# Tuning a minibinder against a thioesterase domain-containing protein

The target is a thioesterase domain-containing protein, or possibly one domain of it, with this sequence: MTENNTQHAPVRAAAPTTLTAEEIKAQLTESGIPEHLHPYFPRGLGELIPAMGIKFQELTAERTVATMPVAGNTQPIGLLHGGANVVLAETLGSLSAGVHGGEDLVAVGVDINATHVRPAVSGVVTATCTAVKLGRTLCIHSIDIVDERGRTTCTARITNMLIPRPTA

The binder is a 67-residue miniprotein that starts as: SSFTEEYEGDDGSRVTATYDDGTLTLSGTNSEYSLSATLYDIDEDRAREIARDFADDVGDDPREIRQ

This is the structural model for those sequences.
Amino acid sequence: MTENNTQHAPVRAAAPTTLTAEEIKAQLTESGIPEHLHPYFPRGLGELIPAMGIKFQELTAERTVATMPVAGNTQPIGLLHGGANVVLAETLGSLSAGVHGGEDLVAVGVDINATHVRPAVSGVVTATCTAVKLGRTLCIHSIDIVDERGRTTCTARITNMLIPRPTA
Amino acid sequence: SSFTEEYEGDDGSRVTATYDDGTLTLSGTNSEYSLSATLYDIDEDRAREIARDFADDVGDDPREIRQ
């Protein structure tokens, strides 16, 4: 009766693929990266940003705003994973620092500090990243993450240094 | 090769840069923050440039302090 017990190879996560220029442009557009900043992403957004569903509403060196869904980013009992808040904060701060550094400098993370003050159980959280310091070698950003009611779920601070790109 | 440089800004800020054979360690403090960072695989000339730029970022008109 249940006739076709189809034998499939186990479904495995596909290895990361190199995106075409068209695929990169589509990814950046769908994620909300402003068009004038697309040259900052010659290889796209990597795997984590799209996988976490992060979408940008604003991206500058001084201020970055992005959202992240709870769904797909939960910890074992169904709340938004605290570490997902940290990834969101890291992402916004690192990208903002990279915008400040431009073509000749690369942002490298020094540290991040985060305090989790309220769980998020559903919907979308919104992170606002604001520059504390935009220097020649030093960028410091503050990140505040809120739930859909505007309540703070996490506050963070990240330090990036800007260094010359390595030569081969 | 190695060096140690210390800076004091007009705002009371302090920066220390220590370089040893490709590794640059930076420490800075002012009225708003304190931080430290370690950078690897930096040649000495680049490390000195980074140290001075870092001091300028942390402090107001920093001056090197003699030992």

The site is a patch of target strands carrying Val110, Lys133, Leu138, Ile140, Arg157, Thr159, Met161, Leu162 and Ile163, beside a loop formed by Gly135, Arg136 and Thr137. The binder meets it mainly with its fourth strand and its helix. Throughout, residues numbered above 100 belong to the target, and all others named belong to the binder.

All structures and binding outcomes here are computed, not measured. Each mutant is made from, and compared with, the best design so far, called the parent.

1. What does Ala37Thr + Arg46Gln do to the starting design? Predicted affinity increases, and both changes are kept. On the fourth strand, Thr37 rests against target Val110 as alanine did, while in the helix Gln46 only grazes Pro164, which arginine lay against. Elsewhere, binder Asp56 gains a salt bridge to Arg136, and Asp57 loses a hydrogen bond to Thr137. Neither change can be credited alone.

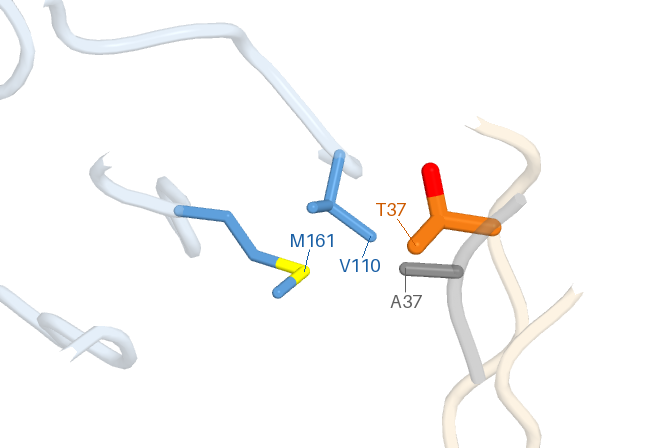
Ala37Thr is shown with the old side chain in gray, the new one in orange, and target Val110 and Met161 in blue. Here and below, any dashes link polar atoms that lie close in one sampled model; only those that persist from model to model count as bonds in the text.

2. How does Leu39Val + Asp57Leu fare? It ranks far lower, so the parent stays. The parent's Leu39, on the fourth strand, touches target Ile163, and its helix residue Asp57 hydrogen-bonds to Lys133 and the backbone of Arg136, Thr137 and Leu138. The mutant cannot be placed reliably on the target. A leucine side chain cannot accept hydrogen bonds from backbone amides, which is a likely cause, though the shorter Val39 may contribute.

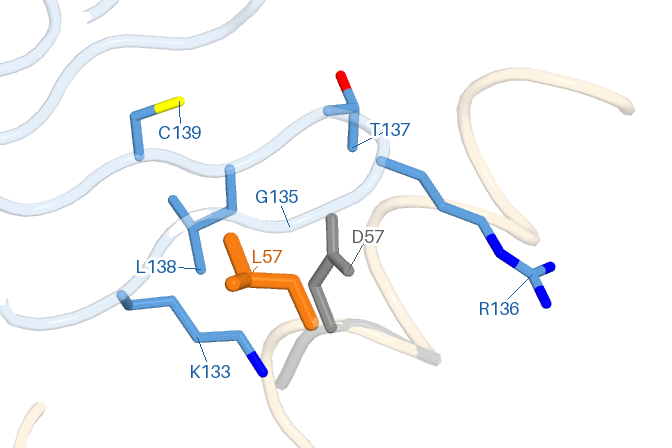
Asp57Leu is laid onto the parent's pose beside target Lys133 and Gly135 through Cys139.

3. What happens with Ile50Tyr, in the helix? The change is predicted to be helpful and is carried forward. Isoleucine made only nonpolar contact with target Ile163 and Pro164. Tyrosine lies against Thr137 and Met161 and hydrogen-bonds to the backbone of Thr137 and Leu162, so a ring tipped with a hydroxyl seems to suit this partly greasy, partly polar spot. Binder Thr37 also reaches Met161 and Asp57 regains its bond to Thr137, while Leu39 and Asp53 give up some packing.

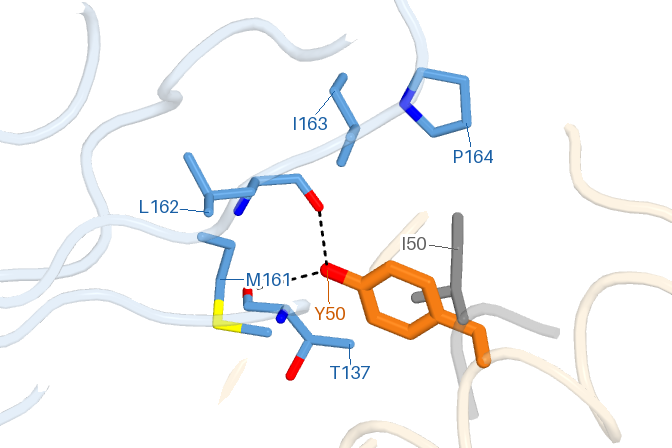
Ile50Tyr is shown with target Thr137 and Met161 through Pro164.

4. Where does Leu26Ile + Phe54Trp rank? Far lower than the parent, and it is discarded. Leu26, on the third strand, only brushed target Met161, whereas Phe54 in the helix nestled against Thr137, Leu138 and Met161. No dependable binding arrangement emerges for the mutant. Tryptophan may be too bulky here, but the change at 26 cannot be ruled out.

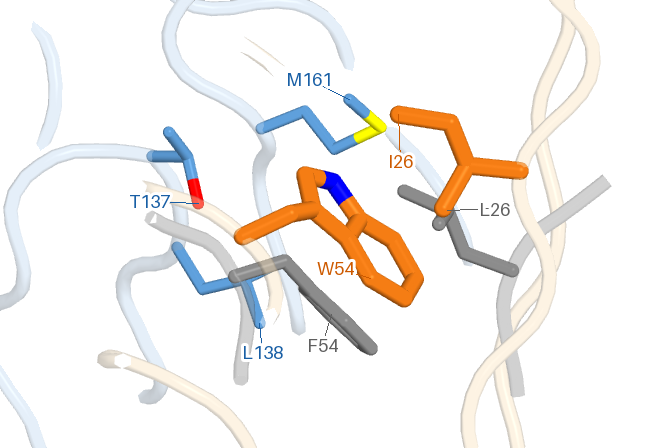
Leu26Ile + Phe54Trp appears with target Thr137, Leu138 and Met161.

5. What is the effect of Tyr50Ile + Asp56Glu, both in the helix? Predicted affinity decreases, and the parent stands. Ile50 touches target Pro164 but cannot make tyrosine's hydrogen bonds, and Glu56 barely reaches Arg136, with which aspartate formed a salt bridge. Asp57 also loses a bond to Thr137. Since this reverses mutant 3, the missing tyrosine probably explains at least part of the drop.

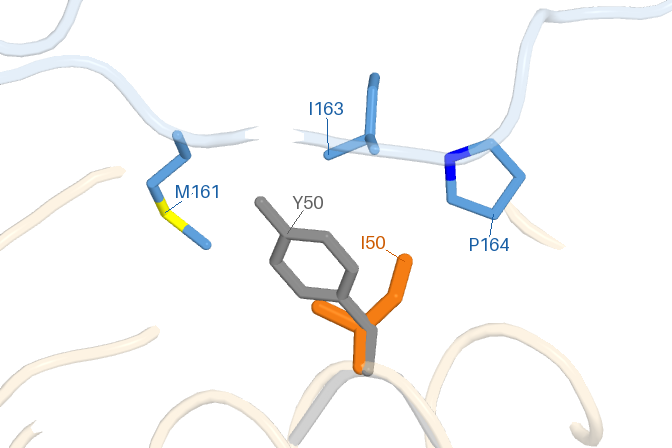
Tyr50Ile is shown near target Met161, Ile163 and Pro164, with the parent laid onto the mutant's pose.

6. How does the design respond to Asp57Gln? The change is predicted to be very harmful and is dropped. Aspartate held the target loop through hydrogen bonds to the backbone of Arg136 and Thr137 and to the Thr137 side chain. With glutamine, the binder's placement becomes uncertain. Polarity alone appears insufficient: the loop probably needs the short reach and negative charge of aspartate, a combination leucine also lacks.

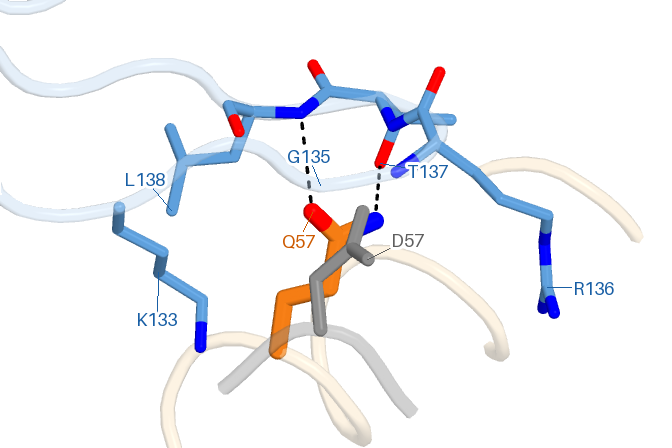
Asp57Gln is shown with target Lys133 and Gly135 through Leu138.

7. Does Glu32Asp, in a binder loop, make a difference? The ranking is about the same, so the parent is retained. Glu32 hydrogen-bonded through its backbone to target Arg157, which Asp32 hardly touches. That bond seems to contribute little.

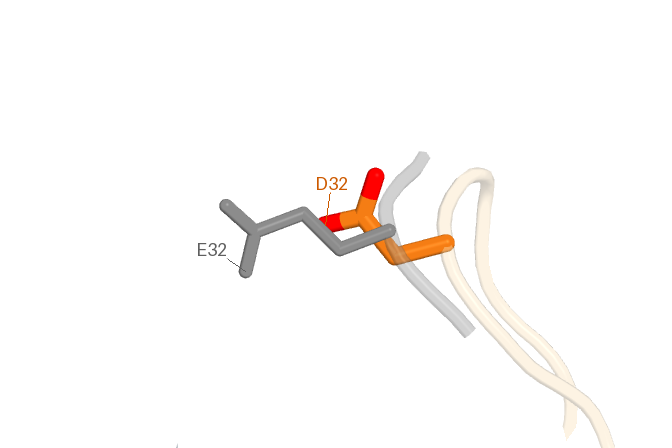
Glu32Asp is shown with no target residue close enough to draw.

8. What about Leu35Tyr, on the fourth strand? This mutant ranks lower and is set aside. Leucine made glancing contact with target Leu138, Thr159 and Met161, while tyrosine presses against Leu138 and Ile140. The contacts alone do not explain the loss, though a large ring with a polar tip may sit poorly among these nonpolar side chains.

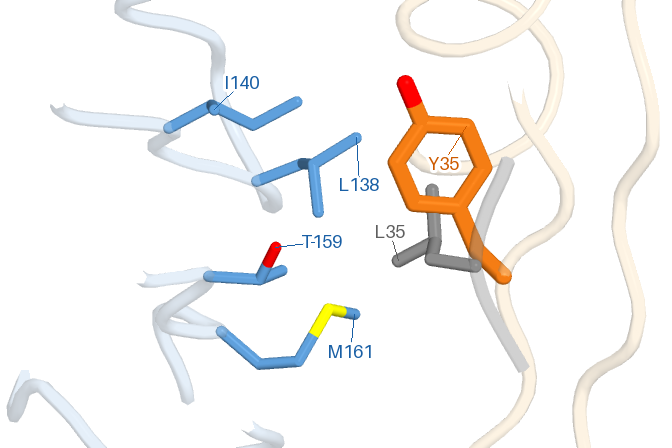
Leu35Tyr appears with target Leu138, Ile140, Thr159 and Met161.

9. And Leu39Tyr, farther along that strand? Predicted affinity decreases sharply, so leucine stays. Tyr39 lies against target Met161 and Ile163, where leucine only skimmed Ile163. However, binder Tyr50 loses its packing on Thr137 and Met161 and its bond to the Thr137 backbone. The two rings apparently compete for one patch, so a new contact comes at the cost of more valuable ones.

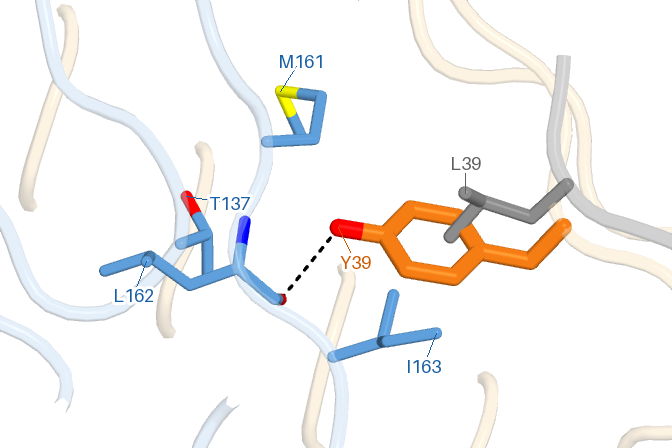
Leu39Tyr is shown with target Thr137, Met161, Leu162 and Ile163.

10. What follows from Tyr33Phe, also on the fourth strand? It is predicted to be harmless but brings no clear gain and is not kept. Either ring rests on target Ile140, which suggests that the hydroxyl is dispensable here.

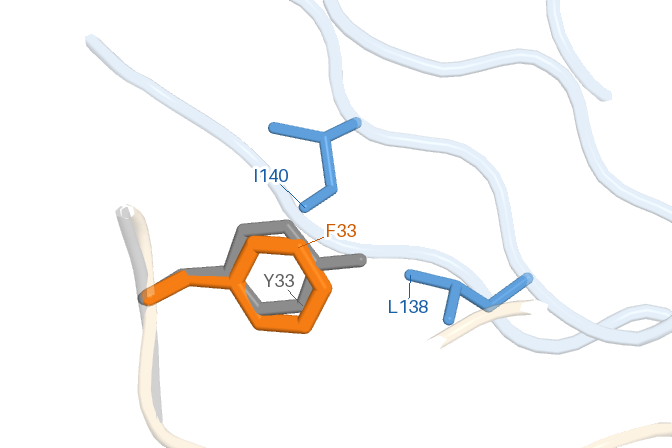
Tyr33Phe is shown by target Leu138 and Ile140, with the parent laid onto the mutant's pose.

11. How does Ile42Phe, in the loop before the helix, turn out? It ranks higher and becomes the parent. Neither residue keeps steady contact with the target, but binder Leu39 now settles against Ile163. The benefit may be indirect, with the larger ring supporting nearby interface residues.

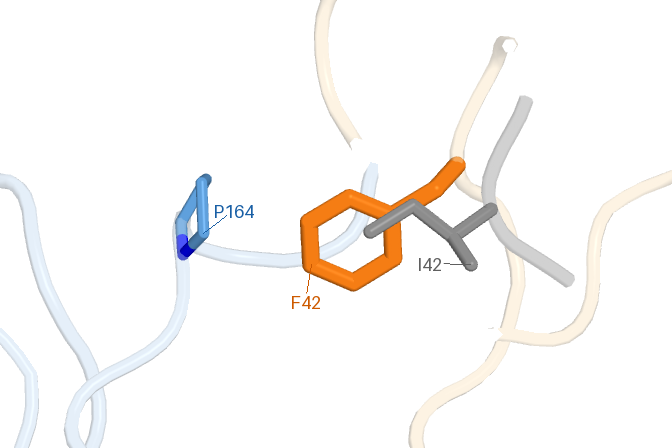
Ile42Phe is shown with target Pro164.

12. What does Tyr33Trp do? Predicted affinity is essentially unchanged, and tyrosine remains. Tryptophan covers target Leu138 and Ile140 just as tyrosine does in this parent, so the larger ring fits without finding a new partner.

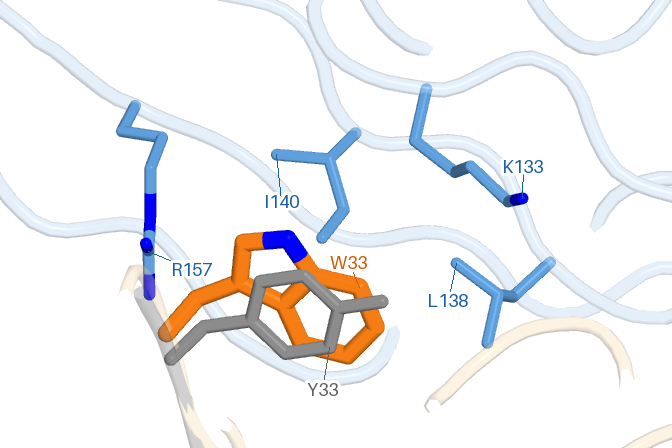
Tyr33Trp appears with target Lys133, Leu138, Ile140 and Arg157.

13. How does Tyr33Ser + Leu39Val compare with the parent? It ranks lower and is not adopted. Ser33 loses the ring's hold on target Leu138 and Ile140, and Val39 scarcely reaches Ile163. Binder Tyr50 also loses its bond to the Thr137 backbone, although Phe42 picks up Pro164. Both changes remove nonpolar surface from the strand, and either could be responsible.

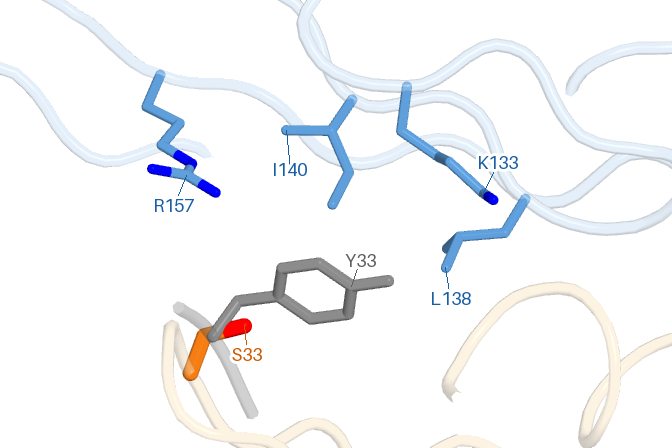
Tyr33Ser is shown with target Lys133, Leu138, Ile140 and Arg157.

14. What comes of Tyr50Arg? Predicted affinity decreases greatly, and the parent is unchanged. Arginine still touches target Thr137 and bonds to the Leu162 backbone, but it loses the Thr137 backbone bond and the packing against Met161, Leu162 and Ile163. Binder Leu39 comes off Ile163 too. A flexible, charged chain seems a poor substitute for a flat ring on this surface.

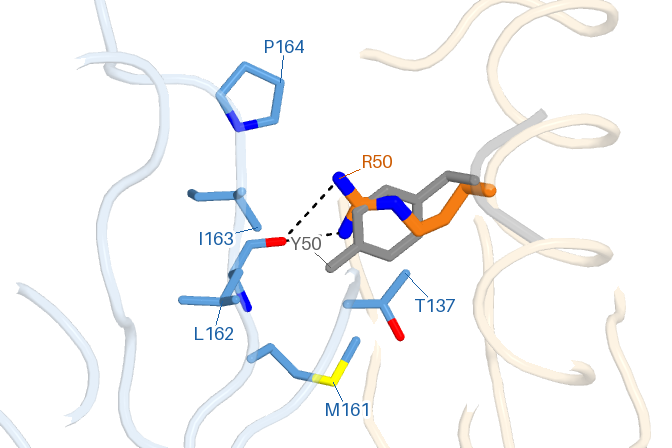
Tyr50Arg is shown with target Thr137 and Met161 through Pro164.

15. Where does Phe42Ile + Tyr50Gln land? It ranks far lower, and neither change is kept. Position 42 still has no lasting target contact. Gln50 hydrogen-bonds to Thr137 and the Leu162 backbone and touches Ile163, but lacks the ring's packing on Thr137, Met161 and Leu162, and Asp57 loses a bond to Thr137. Hydrogen bonds alone may not suffice at 50, though undoing mutant 11 probably costs something as well.

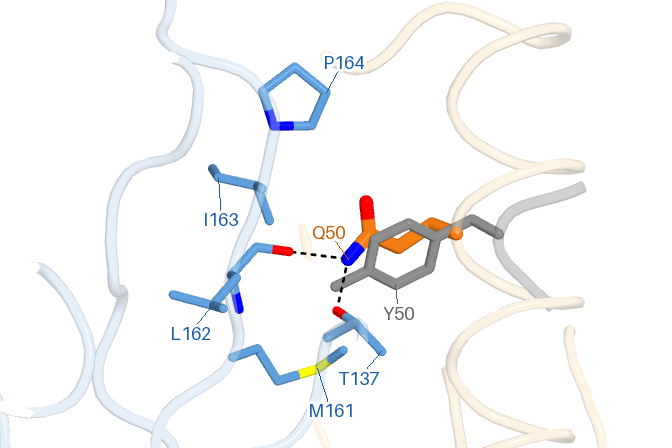
Tyr50Gln appears with target Thr137 and Met161 through Pro164.

16. What is the result of Glu5Leu + Leu35Val? Predicted affinity increases, and both changes pass into the parent. Val35 keeps leucine's contact with target Leu138 and adds Thr159, and its branched shape is generally well suited to strands. Position 5, on the first strand, has no steady contact with the target either way, but it could affect the binder's fold. The two contributions cannot be separated.

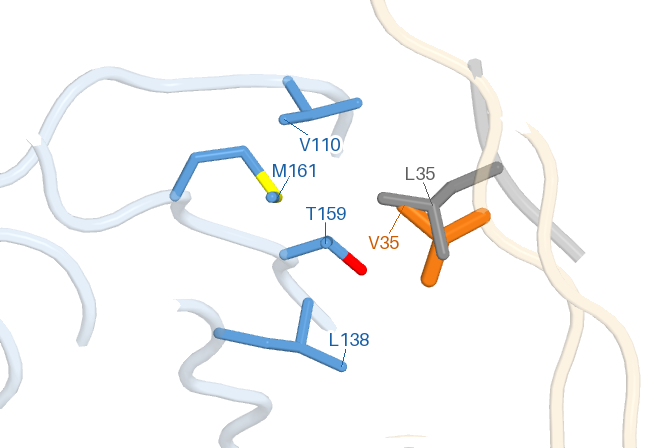
Leu35Val is shown with target Val110, Leu138, Thr159 and Met161.

17. Does Thr29Ile + Tyr33Trp shift the ranking? It stays about level, and the parent is retained. Position 29, on the third strand, does not steadily engage the target before or after. Trp33 adds target Lys133 to the contacts with Leu138 and Ile140. Binder Phe54 and Asp57 gain Leu138, while Val35 loses it and Tyr50 loses Ile163, so gains and losses may cancel.

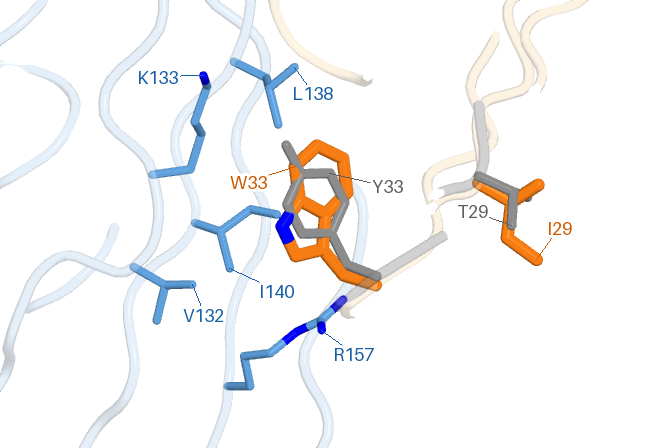
Thr29Ile + Tyr33Trp appears with target Val132, Lys133, Leu138, Ile140 and Arg157.

18. What happens with Glu49Ser, in the helix? The change is predicted to be neutral and is not carried forward. Neither side chain has a steady partner on the target, which fits the lack of effect.

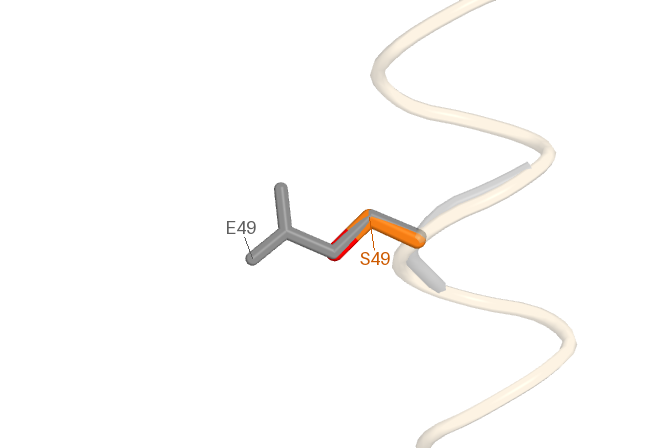
Glu49Ser is shown with no target residue near enough to draw.

The best design overall is mutant 16, which carries Glu5Leu + Leu35Val + Ala37Thr + Ile42Phe + Arg46Gln + Ile50Tyr. It ranks far higher than the start, and its interface is predicted with confidence. Its sequence is: SSFTLEYEGDDGSRVTATYDDGTLTLSGTNSEYSVSTTLYDFDEDQAREYARDFADDVGDDPREIRQ

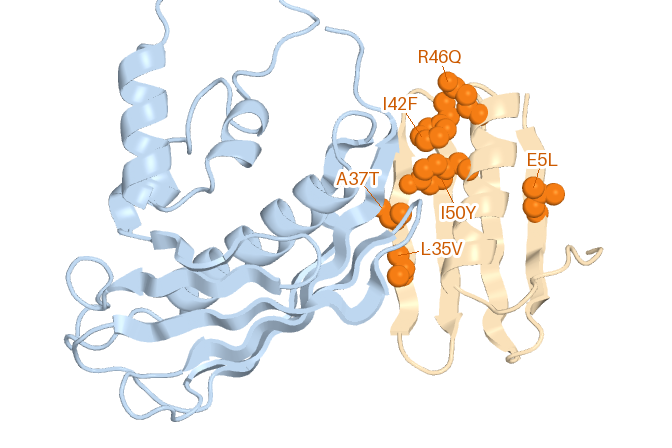
The final complex is shown with the target in pale blue, the binder in pale orange and the side chains that differ from the start as orange spheres.

What does this target want from a binder? The predictions favor a helix that hydrogen-bonds to the target's exposed backbone. At binder position 57 they favor aspartate, which grips the loop at Arg136 and Thr137. At 50 they favor tyrosine, which bonds to the backbone of Thr137 and Leu162 while its ring covers Met161. Alongside these, Phe54 rests on Thr137 and Met161, and Asp53 forms a salt bridge with Arg136, though neither is tested alone.

Along the fourth strand, the predictions favor mostly nonpolar side chains sized to their places. Position 33 accepts tyrosine, phenylalanine or tryptophan over target Ile140. Smaller residues follow: Val35 against Leu138 and Thr159, Thr37 against Val110 and Met161, and Leu39 against Ile163. Phenylalanine at 42 is also favored, apparently as indirect support.

The predictions argue against replacing Asp57 or Tyr50, even with the polar residues tried, and against tyrosine at 35 or 39. Shrinking 33 and 39 or enlarging 54 also looks unfavorable, although that evidence comes only from paired changes.